A tryptophan stood out in this site, its broad indole ring carried on a loop beside a run of acidic residues. The target was a bacterial cysteine-rich CPCC domain-containing protein, and the binder was a 63-residue minibinder built around two helices.

Target sequence: MNEPHPCPCCGYLQFSEPPGSYDICPICFWEDDGLQLEFATTLEGGANHITLLEAQRNYRRFGACVESMRASVRAATSDDARDPTWRPIDPEQDSFADWDEDARERAPAGADRYYWRPTFWRRAR

Starting binder: MKKLTIEEQKLLLIEEFEKRQAKYYERLKENGLSEKERQQIIDMIKSYAEDMAKAIERLERRQ

Here is the predicted structure of the unmutated complex.
């Protein structure tokens, strides 16, 4: 019952709660803002300055969600468990609500909020 | 399909802001914080307040 949850920025199982914990990932420095996961390509200025999409790109480039935090994170090792299905956002395939267009559904209670899973609530059938 | 109005978006941002800030203010009450740790928490509280103000302003411009 104490299964850790993935950080959506780096995929490592670093969070103690489902999305919205406001835990800070020690590997990439992403803060767990559930609204920024839901509006992952458009919502900036939540707990994190940038969108999740940009944070993932930064992590791939220099190992942290923002450059100023490179010295504050630790590199992942083979001892760090990762969600084996996690992948970065693919803007061509992944569907997110658009914060800037004002006309989007919210994730219902109990929905799978992780975009990379086949059970993701916005996954097309 | 339910769509969010500008007012609903503002309420969502404010609700998340209040939840996050409450967590950080409780951290400030903990015994044993170093001065450096205390200042870091204060800086994070201020940073999110600044970002939230900008997010609200952007929503108001879209009306």
């Amino acid at each position: 019952m104490n299964e850790p949850h993935p950080c959506p920025c780096c995929g490592y199982l670093q969070f103690s709660e489902p999305p919205g914990s406001y835990d800070i990932c020690p590997i990439c420095f992403w803060e767990d803002d559930g609204l920024q996961l839901e509006f992952a390509t458009t919502l900036e200025g939540g707990a994190n300055h940038i969108t999740l999409l940009e944070a993932q790109r930064n992590y791939r480039r220099f190992g942290a969600c923002v450059e100023s935090m490179r010295a504050s994170v630790r590199a992942a090792t083979s001892d760090d468990a990762r969600d084996p299905t996690w992948r970065p956002i693919d803007p061509e395939q992944d569907s997110f609500a658009d914060w800037d267009e004002d006309a989007r559904e919210r994730a219902p209670a109990g929905a799978d909020r992780y975009y990379w899973r086949p059970t993701f609530w916005r996954r097309a059938r | 399909m339910k769509k969010l109005t500008i007012e609903e978006q503002k309420l969502l941002l404010i609700e998340e802001f209040e939840k996050r800030q409450a967590k950080y203010y409780e951290r400030l009450k903990e015994n044993g914080l170093s001065e450096k740790e205390r200042q870091q928490i204060i800086d994070m509280i201020k940073s999110y307040a600044e970002d939230m103000a900008k997010a609200i302003e952007r929503l108001e411009r879209r009306q």

In the starting model, the binder's first helix met that tryptophan, target Trp99, with Gln9, Leu12 and Leu13. Further along, it crossed target Tyr22, Asp23 and Glu31, all in strands. The second helix reached target Ile24, the loop around Gly46 and His49, and the acidic pair Asp100 and Asp102.

All structures and effects described here were computational predictions, and none was confirmed by experiment. Each mutant was made from the best design so far, called the template, and compared with it.

## Mutant 1: Arg20→Ile

Binder Arg20, in the first helix, lay against target Tyr22 and formed a salt bridge with Glu31. Isoleucine was predicted to be severely damaging, and the starting design remained the template. The mutant could not be placed reliably on the target, probably because a short, branched hydrocarbon offers neither the reach nor the polar tip needed to engage Glu31.

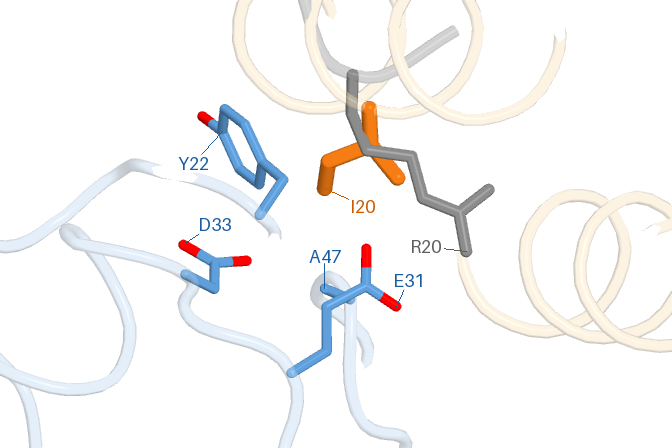
Arg20→Ile near target Tyr22, Glu31, Asp33 and Ala47, with the old side chain gray, the new one orange and target residues blue. In every panel, a dashed line is a polar contact in that particular model; a bond that most other predictions lack is treated as absent in the text.

## Mutant 2: Gln9→Lys

Gln9, early in the binder's first helix, rested on target Trp99 and hydrogen-bonded to its backbone. Lysine gave a predicted gain, and this mutant became the template. Lys9 made the same contacts, so they alone did not explain the improvement. Its positive charge may have suited the neighboring acidic stretch, target Asp100 to Asp102.

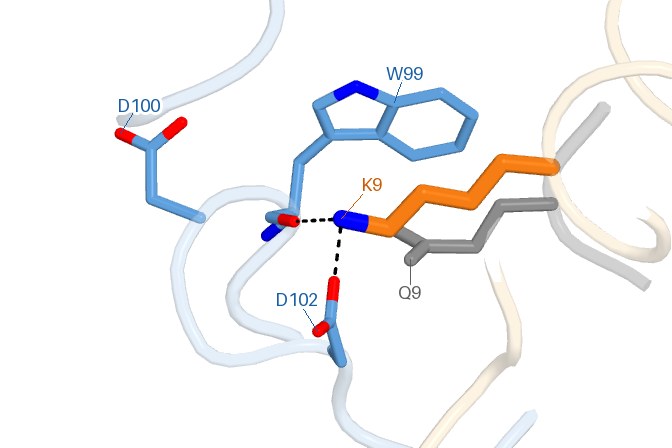
Gln9→Lys with target Trp99, Asp100 and Asp102.

## Mutant 3: Lys2→His

Lys2, in the binder's N-terminal loop, only brushed target residues Asp102 through Glu105. Histidine was predicted to be tolerated, with no advantage, and was not kept. It grazed target Ala103 and Arg104, while elsewhere binder Asp51 lost its hydrogen bond to target His49. Apparently neither that bond nor the lysine's charge contributed much.

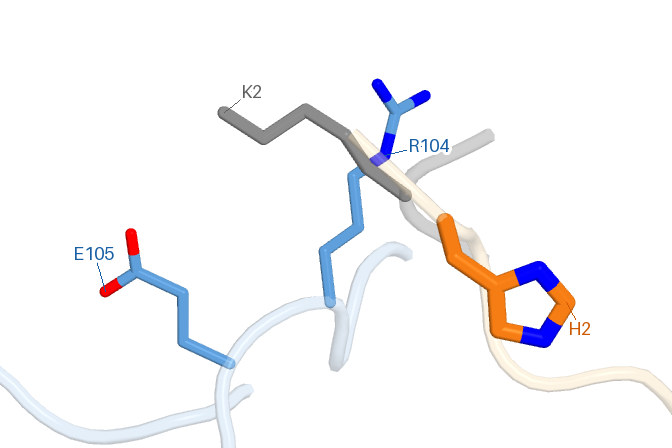
Lys2→His with target Arg104 and Glu105.

## Mutant 4: Arg20→Ile with Lys9

Isoleucine again replaced the binder arginine that contacted target Tyr22 and Glu31, this time in the template carrying Lys9. A large predicted loss followed, and the template stood. Once more no dependable binding arrangement emerged, suggesting that the improvement near Trp99 could not make up for the missing arginine.

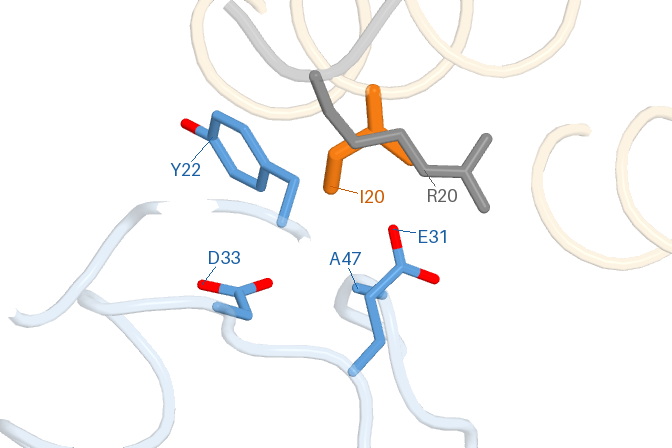
Arg20→Ile with target Tyr22, Glu31, Asp33 and Ala47.

## Mutant 5: Asp51→Thr

Asp51, on the binder's second helix, was hydrogen-bonded to target His49. Threonine left the prediction essentially unchanged and was not adopted. It settled against target Gly45 instead, and binder Arg62 regained a salt bridge to target Asp100 that the starting model had shown. The bond to His49 again seemed dispensable, although the new contacts may have offset its loss.

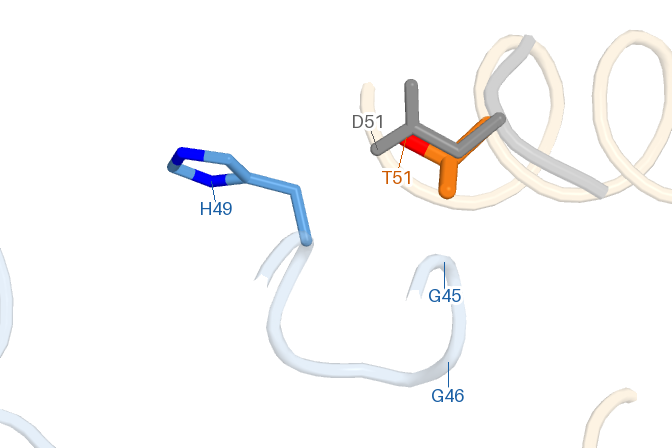
Asp51→Thr with target Gly45, Gly46 and His49.

## Mutant 6: Lys3→Leu

Lys3, in the binder's N-terminal loop, leaned on target Asp102. The change to leucine was predicted to be neutral, so lysine stayed. Leucine leaned on the same residue, and the Arg62 bridge to target Asp100 appeared again. Despite the acidic partner, this contact seemed not to depend on a positive charge.

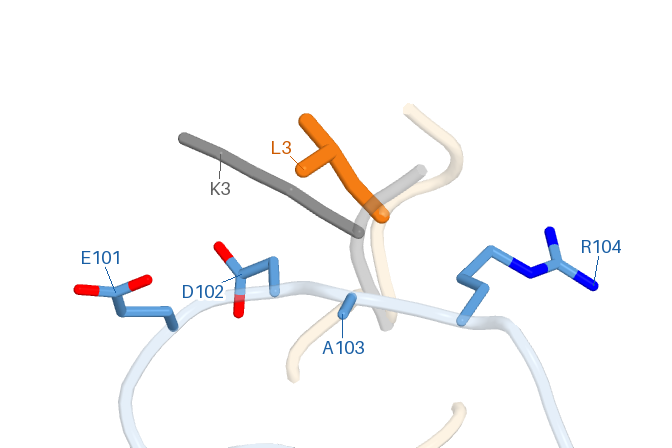
Lys3→Leu with target Glu101, Asp102, Ala103 and Arg104.

## Mutant 7: Tyr24→Gly

Binder Tyr24, one helical turn beyond Arg20, both touched target Glu31 and hydrogen-bonded to it. Glycine was predicted to be damaging and was rejected. The position lost all stable contact with the target, and closer contact between binder Arg20 and Glu31, together with the Arg62 bridge, did not compensate. The missing ring and hydroxyl were a likely cause, though glycine also tends to destabilize helices.

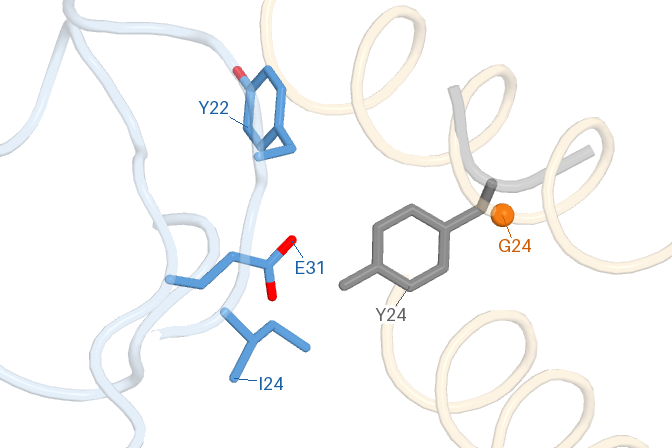
Tyr24→Gly with target Tyr22, Ile24 and Glu31.

## Mutant 8: Arg20→Glu

This mutation reversed the charge of binder Arg20, the partner of target Tyr22 and Glu31. The predicted loss was large, and arginine was retained. No trustworthy complex was obtained. Glutamate could not replace the salt bridge and would presumably have repelled Glu31 as well.

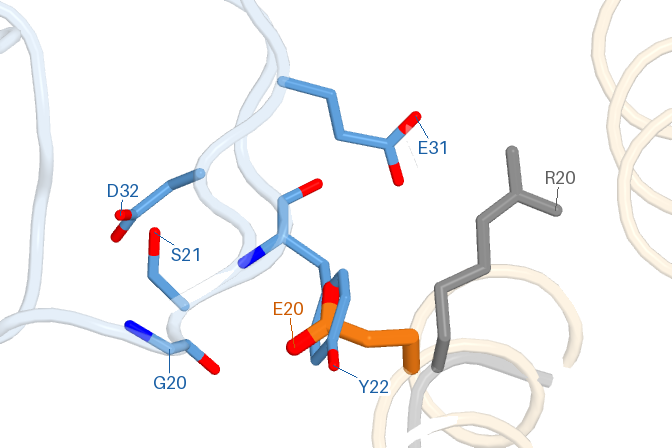
Arg20→Glu, with the mutant laid onto the earlier design's pose, near target Gly20, Ser21, Tyr22, Glu31 and Asp32.

## Mutant 9: Met1→Arg

Met1, at the tip of the binder's N-terminal loop, made only glancing contact with target Arg104. Arginine was predicted to be tolerated but brought no gain, leaving the template as it was. It skimmed target Glu105 without forming a salt bridge. Exchanging one long, loosely held side chain for another seemed to matter little.

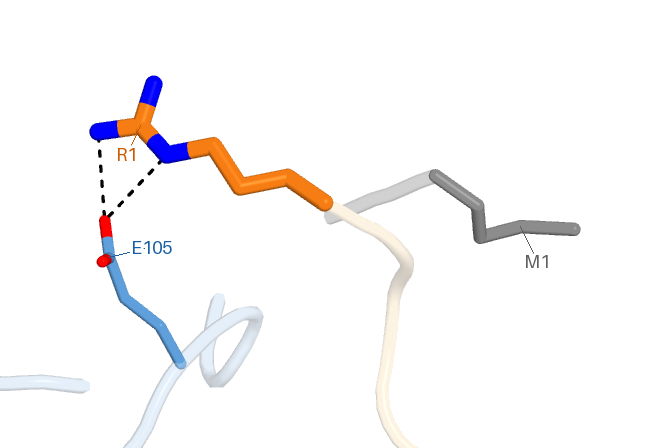
Met1→Arg near target Glu105, with the old binder laid onto the new pose.

## Mutant 10: Leu13→Met

Leu13, in the binder's first helix, was one of the side chains nestled against target Trp99. With methionine the prediction hardly moved, and leucine was kept. Met13 preserved the tryptophan contact, probably because it is similarly sized and nonpolar. The Arg62 bridge to target Asp100 recurred, again without an overall gain.

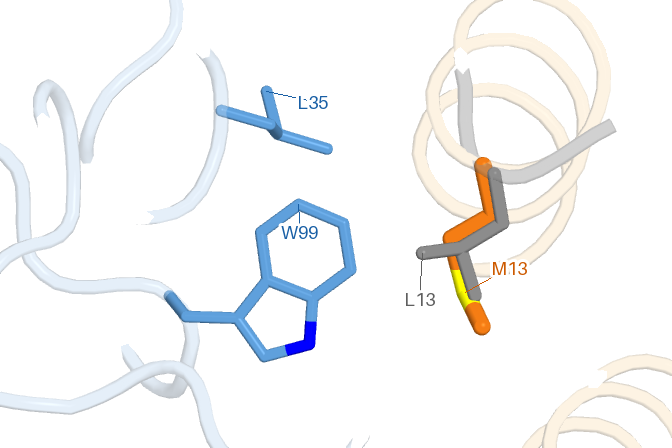
Leu13→Met with target Leu35 and Trp99.

## Mutant 11: Leu12→Gln

The adjacent binder residue, Leu12, pressed against both target Trp99 and Arg106. Glutamine was predicted to be strongly damaging and was discarded. It still touched Trp99 but no longer met Arg106, and the return of the Arg62 bridge did not rescue it. A polar amide was probably a poor substitute for hydrocarbon beside the indole ring, since shielding an amide from water is costly unless it finds hydrogen-bond partners.

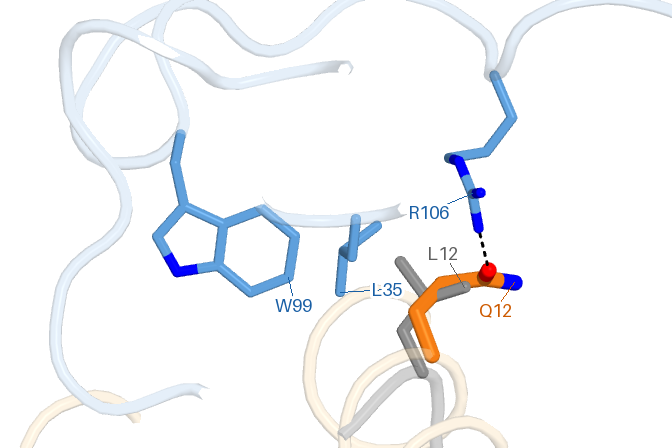
Leu12→Gln with target Leu35, Trp99 and Arg106.

## Mutant 12: Lys19→Leu

Lys19, in the binder's first helix, was only just in contact with target Tyr22. Leucine produced neither a predicted gain nor a loss and was not carried forward. Its contact with Tyr22 was equally faint, suggesting that the position lay too near the rim for extra hydrophobicity to help.

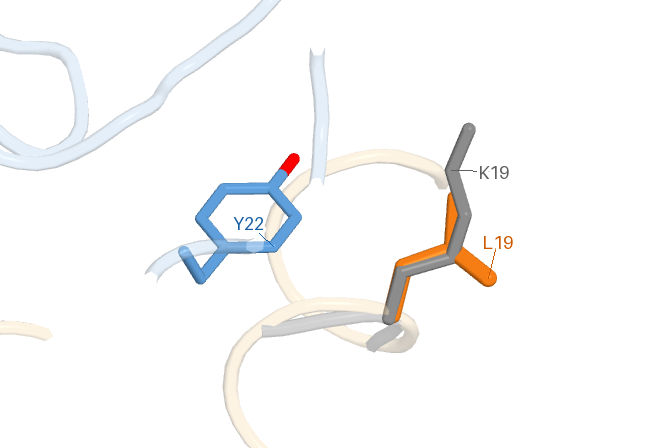
Lys19→Leu with target Tyr22.

## Mutant 13: Arg20→Lys

Here the binder arginine that lay on target Tyr22 and paired with Glu31 was exchanged for another basic residue. Lysine was predicted to be highly damaging, so the template was unchanged. The mutant found no convincing position on the target, which indicated that positive charge was not enough. Arginine reaches further, and its flat guanidinium group can lie against a ring while donating hydrogen bonds, a combination lysine probably could not reproduce.

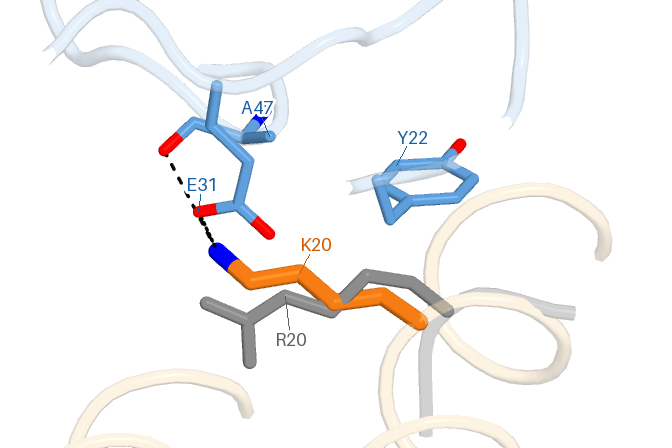
Arg20→Lys with target Tyr22, Glu31 and Ala47.

## Mutant 14: Arg20→Tyr

An aromatic side chain next replaced binder Arg20 at its meeting with target Tyr22 and Glu31. The result was a predicted loss, milder than for the other replacements here, and arginine stayed. Tyr20 lay against target Tyr22, Glu31 and Ala47 and hydrogen-bonded to Glu31. Binder Tyr24 gave up its own contacts with Glu31 and bonded to the backbone of Tyr22, while binder Asp51 and Arg62 came to rest on target Gly45 and Asp100, respectively.

A long, flat hydrogen-bond donor thus seemed to supply part of what arginine offered. It could not supply the salt bridge, and it apparently displaced Tyr24 from Glu31.

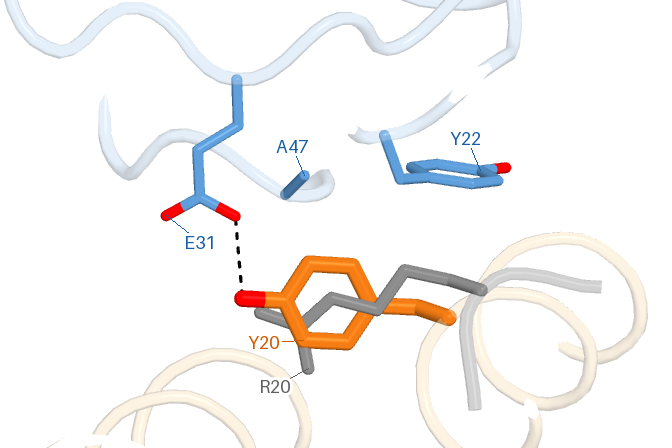
Arg20→Tyr with target Tyr22, Glu31 and Ala47.

## Mutant 15: Lys2→Tyr

Binder Lys2, with its light touch on target Asp102 through Glu105, was replaced by tyrosine. This mutation was predicted to be tolerated, without benefit, and was set aside. Tyr2 sat more firmly against target Arg104, but added contact on a presumably mobile terminus seemed to be worth little.

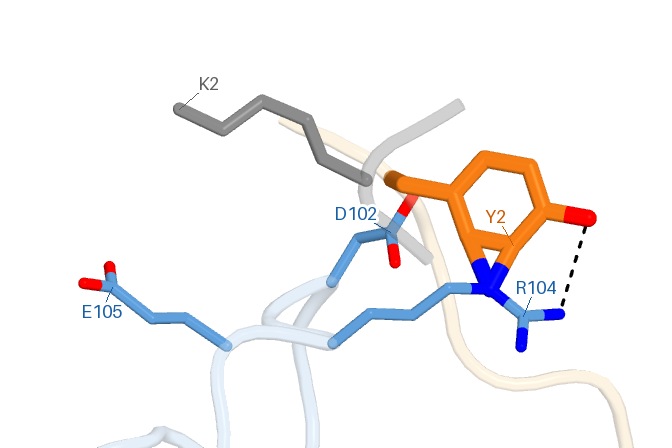
Lys2→Tyr with target Asp102, Arg104 and Glu105.

## Mutant 16: Lys2→Met

Methionine took the place of the same binder lysine, at the fringe of target Asp102 through Glu105. No appreciable change was predicted, and Lys2 remained. Met2 also rested on target Arg104, and the Arg62 bridge to target Asp100 reappeared. With lysine, histidine, tyrosine and methionine all faring alike, this position appeared largely indifferent to its side chain.

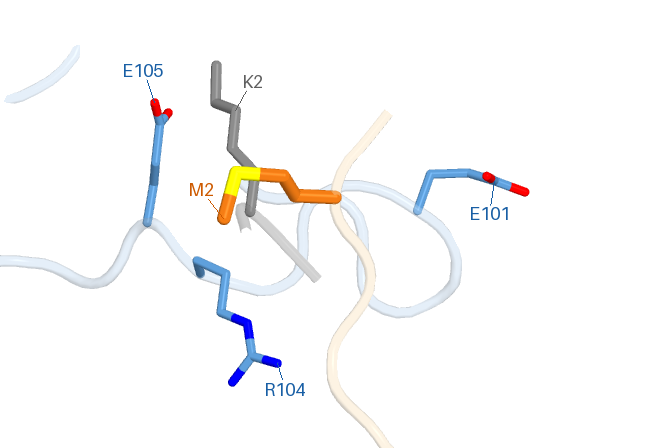
Lys2→Met with target Glu101, Arg104 and Glu105.

## Mutant 17: Met1→Ser

Binder Met1, which grazed target Arg104, was shortened to serine. The mutation was predicted to be advantageous, and the new template carried both Ser1 and Lys9. Serine itself made only slight contact with target Asp102, but binder Leu4 now lay against target Trp99. A small first residue may have let the loop settle in a way that methionine and arginine did not, although the contacts left the cause uncertain.

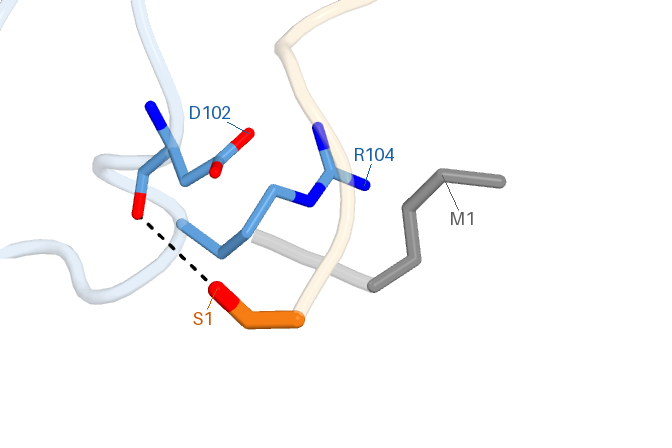
Met1→Ser near target Asp102 and Arg104, with the old binder laid onto the new pose.

## Mutant 18: Glu16→Asp

Glu16, in the binder's first helix, hydrogen-bonded to target Tyr22 through both side chain and backbone. It also touched target Leu35 and lay close to the like charge of Asp33. Aspartate brought a predicted gain and was kept. Asp16 preserved these interactions and added close contact with Tyr22, so the shorter side chain may have fitted more snugly, even with Asp33 still nearby.

The binder's N-terminal loop also shifted. The backbones of Ser1 and Lys2 hydrogen-bonded to target Arg104, and Lys2 settled on Asp102. Binder Leu4 left target Phe39 and Trp99, and binder Tyr48 left Gly46. The gain may therefore have arisen partly away from the mutation.

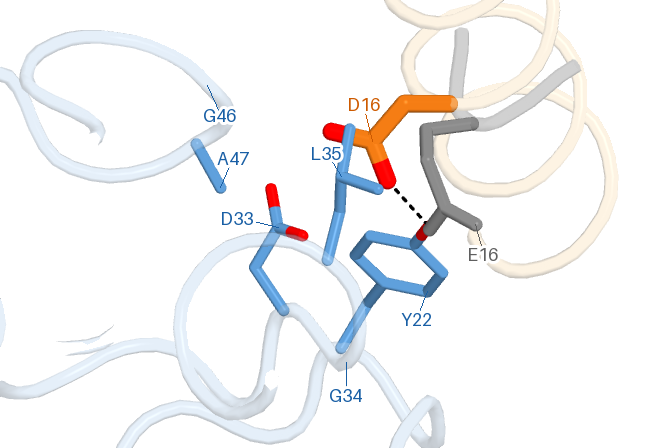
Glu16→Asp with target Tyr22, Asp33, Gly34, Leu35, Gly46 and Ala47.

## The resulting design

The best design combined Met1→Ser, Gln9→Lys and Glu16→Asp. Its predicted gain over the start was large, and its interface was modelled with confidence.

Final binder: SKKLTIEEKKLLLIEDFEKRQAKYYERLKENGLSEKERQQIIDMIKSYAEDMAKAIERLERRQ

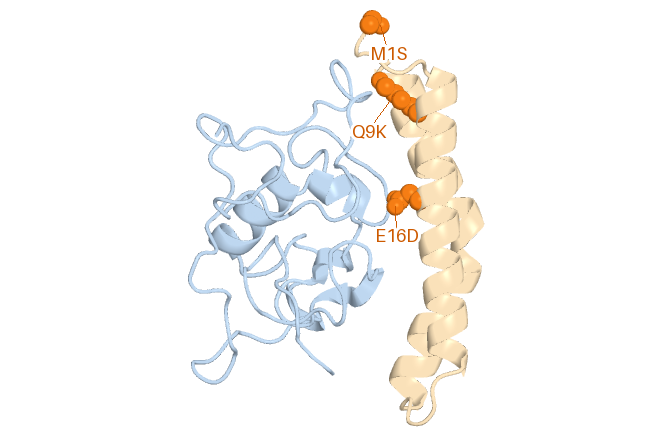
The whole final complex, with the target pale blue, the binder pale orange and side chains that differ from the start as orange spheres.

## What the target asked of a binder

The predictions favored a helix spanning two patches. At target Tyr22 and Glu31, they called for arginine at binder position 20, supported by Tyr24 as a hydrogen-bond partner for Glu31. At target Trp99, they favored nonpolar side chains, with leucine at binder position 12 and leucine or methionine at 13, alongside lysine at 9 to reach the target backbone. Between the patches, the short Asp16 was preferred to glutamate.

Around this core, the final model paired binder Lys3, Lys23, Arg27 and Arg62 with target Glu101, Glu17, Asp23 and Asp100, respectively, and binder Glu8 with target Arg104. These salt bridges were not shown to be individually necessary. Serine was favored at binder position 1, while positions 2, 3, 19 and 51 tolerated the alternatives tried.

The predictions argued against glutamine at binder position 12, glycine at 24, and every tested replacement of Arg20, even the similarly charged lysine.